Researcher: The target is a gammaproteobacterial ribonuclease P protein component: MQKGAKGWPYRSKPVRFGYGNSLRLTEKRHFDRVFRQASVRRAHPPLRLIAIPNAKTTPRLGIVVGKRALRRAVDRNRLKRAIRESFRNEQHRLPSMDIIIQAMPGKDGMNDSTEWANALSLLWKDLNGEG

The starting design is a 64-residue minibinder: QDIDFAKLVKDSEPDYVDMDDADGTTYPAALYEYKDKNGKKYDVYMVIDEDGEIYFNVTEAFEQ

A model of the two together, with the target as the first chain:
């Protein structure tokens, strides 16, 4: 096991790894809980959704966008903004869930804002069909 | 879940992802695929927080 270097695995420094499955895991809050206990999993390429009911009064949004889906940071930021705007417009109609929207690598229309809007509309409908 | 994370990271090529949480915090992460002894597939996120602590989040992979 190596210790010391901090940062991303693809940088020049070694990445410290934990011991066992709970490497000083204090809080990844929304992502850890949603990933472990997802009750809704839906895909409408180029996007997909994972969600779980929360104990709050409002939905909460998480976003995952990787380099394999959109190589350029400017494009990833464009997608994130589109997702946030769509969520903001929809949130008062959504059930109280912790929701993760993920970009799917290698899908047609991945860098097409019309396809993003179409996918998001369908994902939100799937979530409302649960409630 | 008894994943050998050190071996996974050593032997695999990740996707590098941004994880934006509800509070607006961005966590840089590396996404690995893991297949257990029964052939079931998992997505494994290696996340580094603002203090430099490393966490692993595991979820079932989508069937695609």
């Amino acid at each position: 096991m190596q210790k010391g270097a901090k940062g991303w695995p693809y940088r020049s420094k070694p990445v410290r790894f934990g011991y066992g499955n709970s490497l000083r895991l204090t809080e990844k809050r929304h992502f850890d809980r949603v990933f472990r206990q997802a009750s809704v999993r839906r895909a409408h390429p180029p996007l997909r959704l994972i969600a779980i009911p929360n104990a709050k009064t409002t939905p909460r949004l998480g976003i995952v966008v990787g380099k394999r889906a959109l190589r350029r940071a400017v494009d990833r930021n464009r997608l994130k903004r589109a997702i946030r705007e769509s969520f903001r417009n929809e949130q008062h109609r959504l059930p109280s869930m912790d929701i993760i929207i993920q970009a799917m690598p290698g899908k047609d229309g991945m860098n097409d804002s019309t396809e993003w809007a179409n996918a998001l509309s369908l994902l939100w409908k799937d979530l409302n069909g649960e409630g | 879940q008894d994943i050998d994370f050190a071996k996974l990271v050593k032997d695999s090529e990740p996707d590098y992802v941004d994880m934006d949480d509800a509070d607006g915090t961005t966590y840089p992460a590396a996404l690995y695929e893991y297949k257990d002894k029964n052939g079931k597939k998992y997505d494994v996120y290696m996340v580094i927080d603002e203090d430099g602590e490393i966490y692993f989040n595991v979820t079932e992979a989508f069937e695609q």

Where do they meet?

Modeller: Every structure and outcome here comes from computational prediction, and none from measurement. The binder's first strand pairs with the target strand carrying Ile63 and Val65, placing acidic side chains near target Arg68, Arg76, Lys80 and Arg84. Its fourth strand and tail cover target Phe35, Arg41 and Ile50.

Researcher: Binder Asn57, in the fourth strand, rests against target Asp32 and Phe35. What does N57W do?

Modeller: Predicted affinity increases, making this design the current lead. The binder shifts, with Trp57 against target Tyr10, Pro14 and Ile100, and binder Ala6 against target Phe17. A hydrophobic side chain probably suits this surface better than a polar amide.

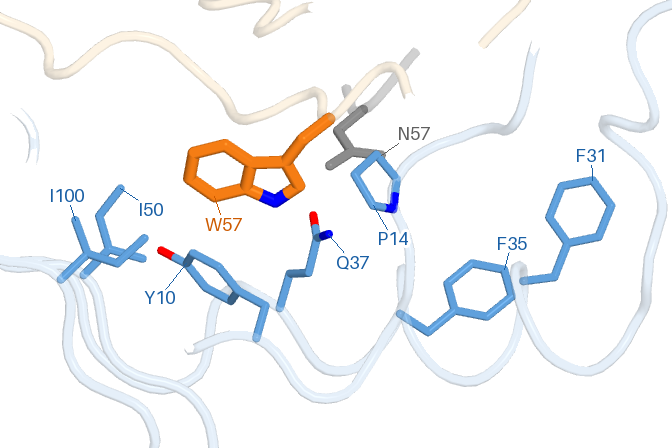
N57W, old side chain gray and new orange, with target residues including Tyr10, Pro14, Phe35 and Ile100 in blue. Here and below, any dashes link polar atoms that lie close in one sampled model; a bond that most other predictions lack is treated as absent in the text.

Researcher: Its neighbour Val58 has no consistent target contact. What about V58A?

Modeller: Predicted affinity is about the same, so valine stays. Ala58 also lacks a partner, which may be why the change matters little, although the binder moves toward target Glu27 and leaves Phe17.

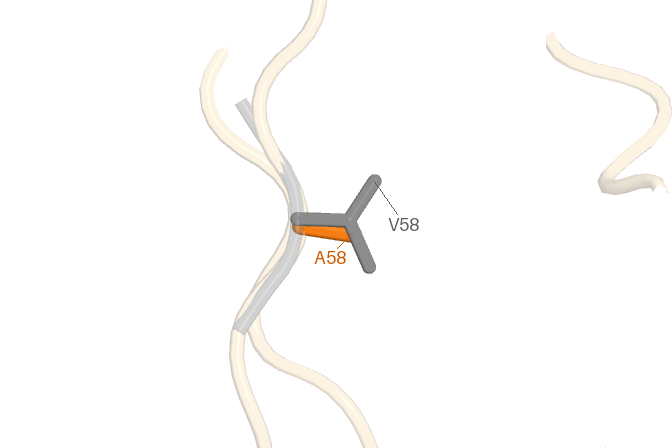
V58A, with the old binder overlaid on the new pose and no target residue near enough to draw.

Researcher: Take F5A, D15N, D21S and E60M together. Helix residue Phe5 touches target Val15 and Leu23, Asp15 hydrogen-bonds to the target backbone at Lys67 and Arg68, Asp21 makes only glancing contacts, and Glu60's backbone bonds to target Arg41.

Modeller: Predicted affinity decreases sharply, and all are dropped. No reliable pose emerges. Losing hydrophobic bulk and negative charge against a basic target could both matter, but no single change can be blamed.

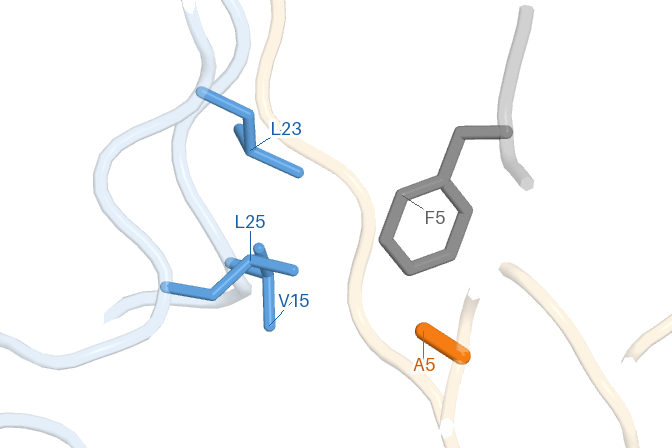
F5A overlaid on the earlier pose, near target Val15, Leu23 and Leu25.

Researcher: And D18E? In the first strand, Asp18 pairs with the backbone of target Val65 and forms a salt bridge with Lys80.

Modeller: This increases predicted affinity and becomes the current lead. Glu18 keeps those bonds and also bridges to target Arg76, while binder Trp57 gains contact with target Asp32. The extra methylene probably helps the carboxylate reach both basic residues.

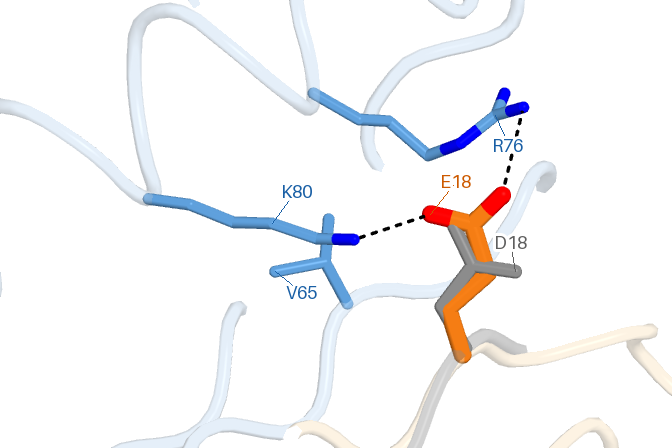
D18E with target Val65, Arg76 and Lys80, the old binder overlaid on the new pose.

Researcher: Binder Asp15 lies against target Gly66 and Arg68, bonding to the backbone of Lys67 and Arg68. How does D15E fare?

Modeller: There is a large decrease in predicted affinity, so Asp15 stays. Glu15 gains a salt bridge to target Arg68 but loses the bond to Lys67, and binder Pro14 and Tyr16 lose backbone bonds to that loop. In this setting, the extra length seems to disrupt the pairing.

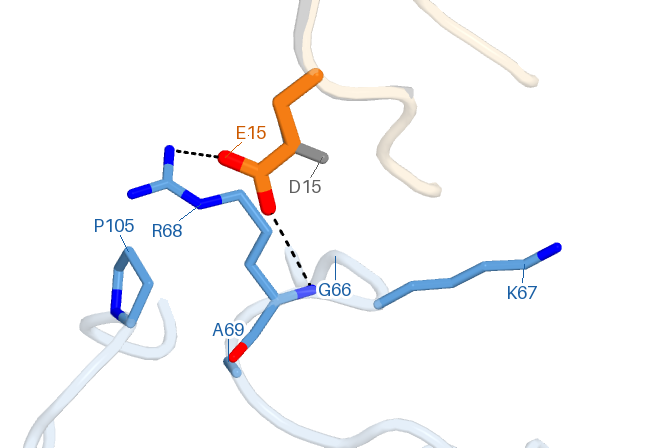
D15E with target Gly66 to Ala69, the old binder overlaid on the new pose.

Researcher: What about A22P, in the binder loop where Ala22 shares a backbone hydrogen bond with target Leu61?

Modeller: Predicted affinity hardly moves, and the current lead stands. Proline, which has no amide hydrogen, loses that bond but nestles against target His30, Arg60 and Leu61. The packing may offset the loss here.

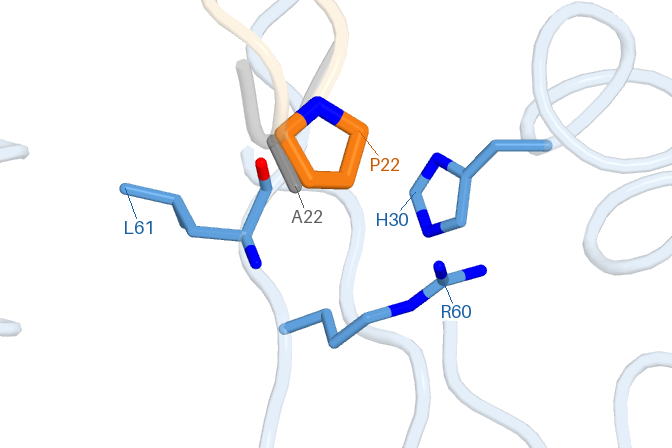
A22P beside target His30, Arg60 and Leu61.

Researcher: Consider P14I, E60R, A61Y and F62K. The backbones of Pro14 and Glu60 bond to target Arg68 and Arg41 respectively, Ala61 grazes Arg41, and Phe62 sits among target Arg41, Arg42, Ala43, Arg48 and Ile50.

Modeller: Predicted affinity decreases greatly, and the design is set aside. The binder cannot be placed with confidence. Adding positive charges beside arginines while removing the Phe62 ring is a plausible cause, though the effects cannot be separated.

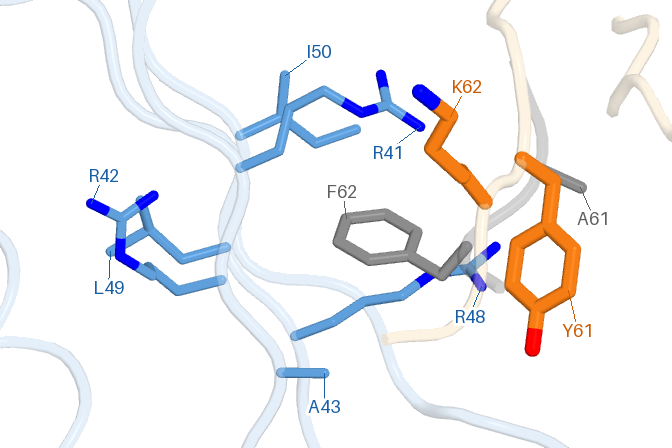
F62K and A61Y overlaid on the earlier pose, near target Arg41, Arg48 and Ile50.

Researcher: Met46, in the binder's third strand, has no stable partner on the target. What happens with M46R?

Modeller: Predicted affinity increases, and Arg46 joins the current lead. The pose shifts, but arginine finds no stable partner either, so the contacts do not explain the gain.

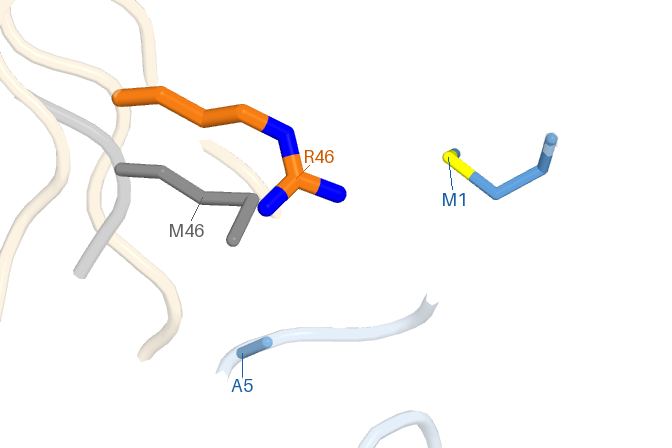
M46R with target Met1 and Ala5.

Researcher: How does D15E do in this background, where Asp15 still holds the backbone of target Lys67 and Arg68?

Modeller: It decreases predicted affinity and is not kept. Glu15 again trades the bond to target Lys67 for a salt bridge with Arg68, and binder Glu13 loses its backbone bond to that arginine. The salt bridge apparently cannot repay those losses.

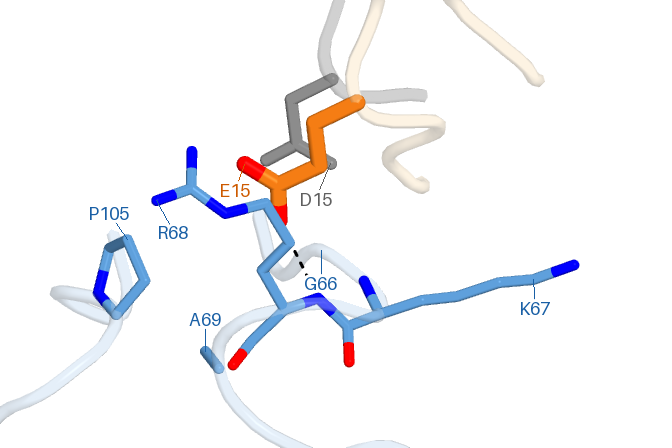
D15E beside target Gly66, Lys67 and Arg68.

Researcher: What of the loop changes E13Y, D51E and F62L? Glu13's backbone bonds to target Arg68, Asp51 brushes target Ser12 and Lys13, and Phe62 occupies the patch around target Arg41 and Ile50.

Modeller: Together they decrease predicted affinity, so none stays. Tyr13 keeps the backbone bond, and Glu51 only skims target Val15. Leu62 contacts target Arg41 and Arg48, adding a backbone bond to the latter, but loses Arg42, Ala43 and Ile50. Poorer filling of that patch may contribute, though F62L is not isolated.

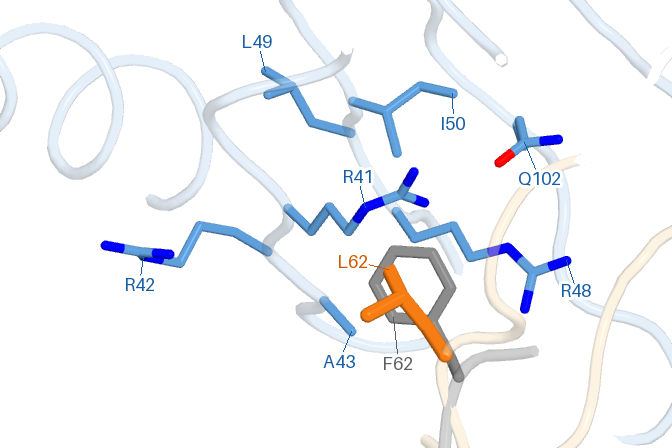
F62L among target residues including Arg41, Arg48 and Ile50.

Researcher: Suppose the changes are A22H, R46K, D49E and V58L. Ala22 touches target Arg60 and pairs with Leu61, Arg46 has no regular contact, Asp49 grazes target Trp8, and Val58 grazes target Phe35 and Arg36.

Modeller: Predicted affinity stays roughly level, leaving the current lead in place. His22 keeps the backbone pairing, touches target His30 and hydrogen-bonds to Arg60, while Glu49 bridges to target Arg29. Lys46 and Leu58 add no firm contact. Why the new bonds bring no gain is unclear.

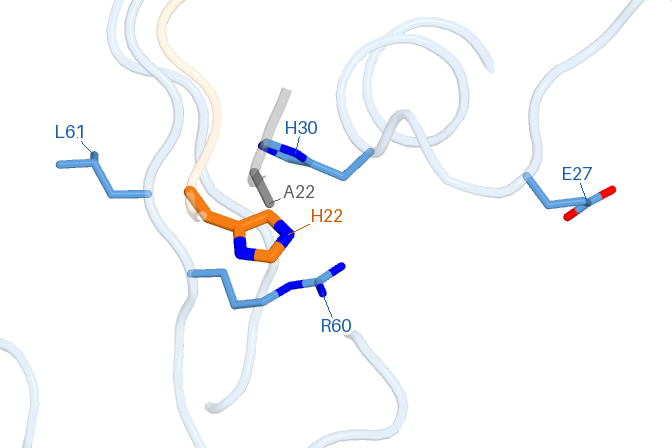
A22H with target Glu27, His30, Arg60 and Leu61.

Researcher: And D15E with D23E, T25V and E60D? Asp15 holds the target's Lys67 loop, Glu60's backbone bonds to target Arg41, and Asp23 and Thr25 have no lasting contacts.

Modeller: Predicted affinity decreases steeply, and the set is discarded. Glu15 misses target Lys67, and binder Glu13 and Pro14 lose their bonds to target Arg68. Asp60 keeps its backbone bond, Val25 stays free, and Glu23 approaches target Glu27. A loosened loop and repulsion between those glutamates may both contribute.

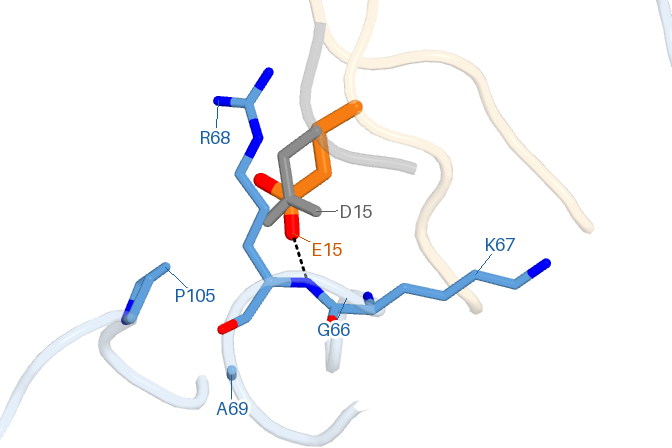
D15E near target Gly66 to Ala69 and Pro105.

Researcher: How about D49G, E60Y and Q64R? Asp49 brushes target Trp8, Glu60 has its backbone bond to target Arg41, and terminal Gln64 leans on target Ala43.

Modeller: The result is a decrease in predicted affinity, so the current lead holds. Gly49 skims target Lys28, Tyr60 preserves the backbone bond, and Arg64 leaves target Ala43 to lie near Lys107. Like-charge repulsion, or a flexible glycine in a strand, could be responsible.

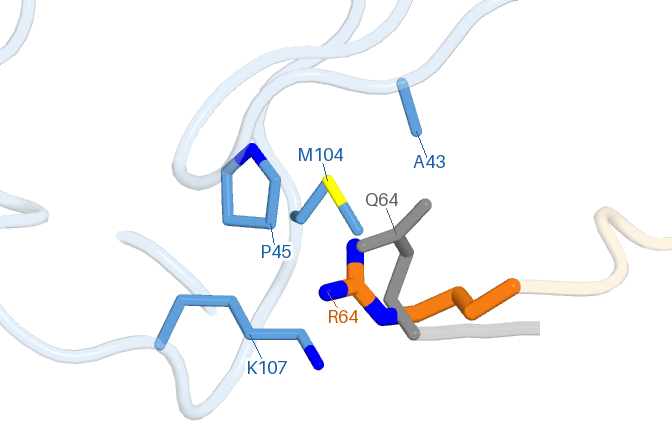
Q64R with target Ala43, Pro45, Met104 and Lys107.

Researcher: Take D15E, W57L and E60P. Asp15 bonds to target Lys67 and Arg68, Trp57 now lies against target Lys28, Phe31, Asp32 and Phe35, and Glu60's backbone bonds to target Arg41.

Modeller: Predicted affinity increases, and all three enter the current lead. Here Glu15 keeps the bonds to target Lys67 and Arg68 while adding the salt bridge, although binder Glu13 and Pro14 lose their bonds. Leu57 rests on target Asp32 and Phe35. Pro60 keeps its backbone bond and packs against target Arg41. The shifted pose may accommodate the longer glutamate, but the credit belongs to the combination.

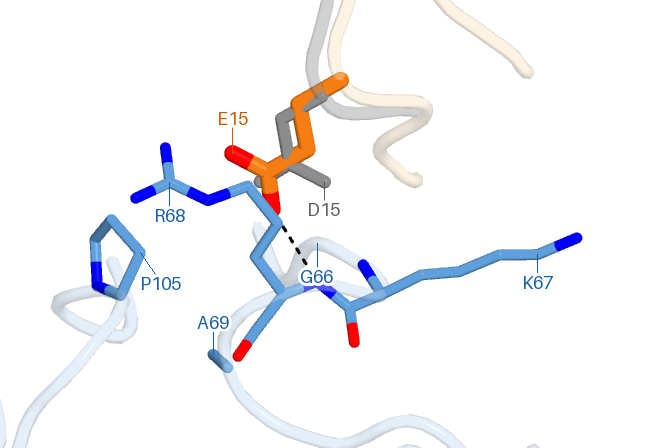
D15E alongside target Gly66, Lys67, Arg68 and Ala69.

Researcher: What does A22P do now, with Ala22 touching target Arg60 and pairing with Leu61?

Modeller: Predicted affinity decreases, so alanine remains. Pro22 again exchanges the backbone bond for packing against target His30, Arg60 and Leu61. This time binder Asp21 and Tyr27 also lose bonds to target Arg24, and Glu50 loses packing against target Leu25, which may tip the balance.

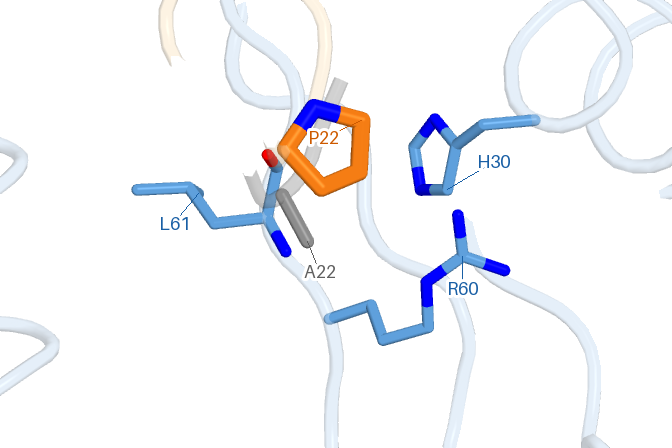
A22P near target His30, Arg60 and Leu61.

Researcher: Consider D2N, F5Y, M19I and D23A. Asp2 and Phe5 have no consistent contacts here. First-strand Met19 touches target Phe31 and Phe35, and Asp23 bridges to target Arg24 while sitting near Glu27.

Modeller: These increase predicted affinity, and the design becomes the current lead. Ile19 fits against target Phe31 and Val64, and binder Tyr45 also reaches Val64. Asn2, Tyr5 and Ala23 have no regular partners. Branched isoleucine favors strands, and Ala23 sheds a repulsion along with the salt bridge. Either might help, but neither is isolated.

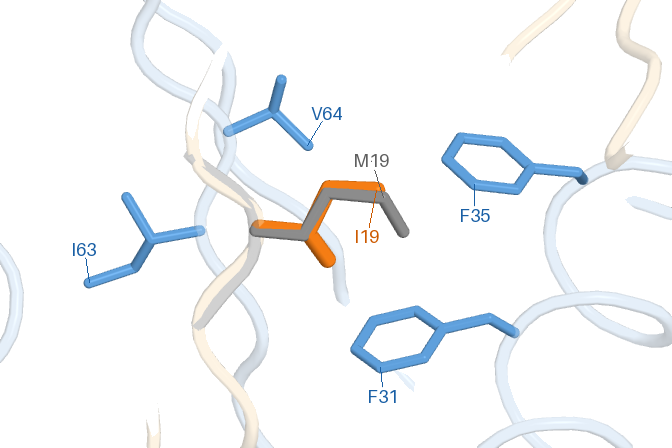
M19I with target Phe31, Phe35, Ile63 and Val64.

Researcher: Pro28, in the binder's second strand, touches target Gly20. What follows from P28R?

Modeller: Predicted affinity is essentially unchanged, and proline stays. Arg28 finds no lasting contact, and binder Tyr27 loses its bond to target Arg24. The lost contacts seem to contribute little here.

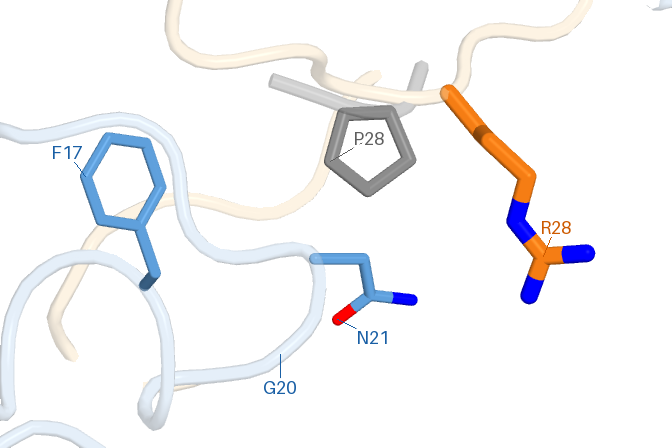
P28R near target Phe17, Gly20 and Asn21.

Researcher: And E50Q? Loop residue Glu50 pairs with target Leu23, lies against Arg24 and Leu25, and bonds to Leu25's backbone.

Modeller: There is no clear change in predicted affinity, so Glu50 remains. Gln50 keeps the hydrogen bonds while losing the packing against target Leu25, suggesting that the charge is dispensable.

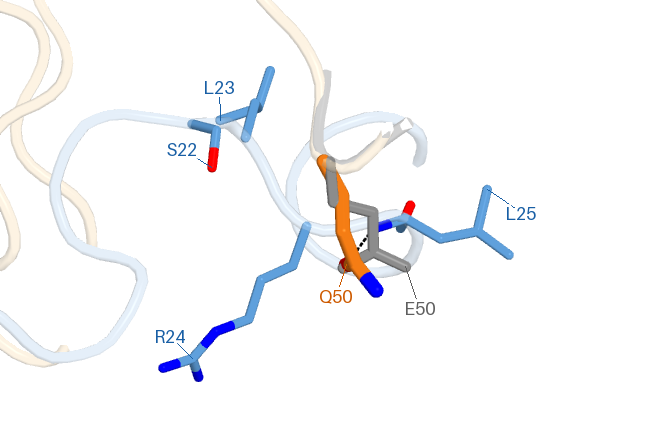
E50Q beside target Ser22, Leu23, Arg24 and Leu25.

Researcher: Which design is best overall?

Modeller: The one carrying D2N, F5Y, D15E, D18E, M19I, D23A, M46R, N57L and E60P. Its interface is confidently modelled, and its predicted affinity is far above the starting design's: QNIDYAKLVKDSEPEYVEIDDAAGTTYPAALYEYKDKNGKKYDVYRVIDEDGEIYFLVTPAFEQ

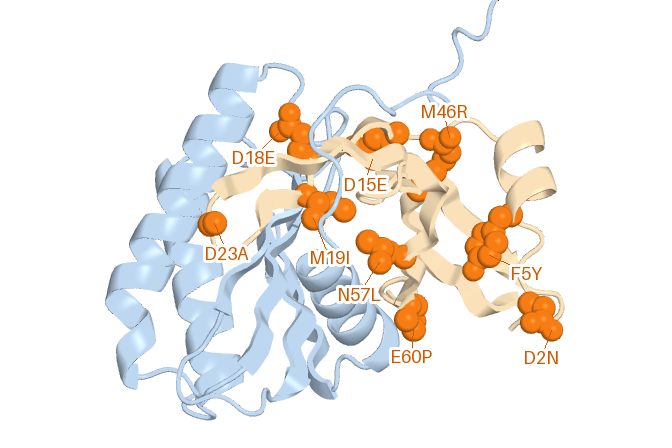
The final complex, target pale blue and binder pale orange, with side chains that differ from the start as orange spheres.

Researcher: What does this target want from a binder?

Modeller: The predictions favor backbone pairing along target Leu61 to Lys67, supported by acidic side chains: binder Glu18 for target Arg76 and Lys80, and Asp20 for target Lys80 and Arg84. Binder position 15 suits an acid that holds the backbone of target Lys67, and glutamate accompanies a gain only when that bond survives.

They also favor hydrophobic residues at binder positions 19 and 57, over target Phe31, Phe35 and Val64, and probably an aromatic ring at 62. Binder position 60 bonds through its backbone and accepts proline, whereas proline at 22 costs a bond and brings no gain. Designs that put like charges near target Arg41, Glu27 or Lys107 tend to fare poorly, though always with other changes present, and the best design tolerates binder Asp21 near target Glu27. Above all, the predictions favor keeping backbone hydrogen bonds over trading them for a new side-chain contact.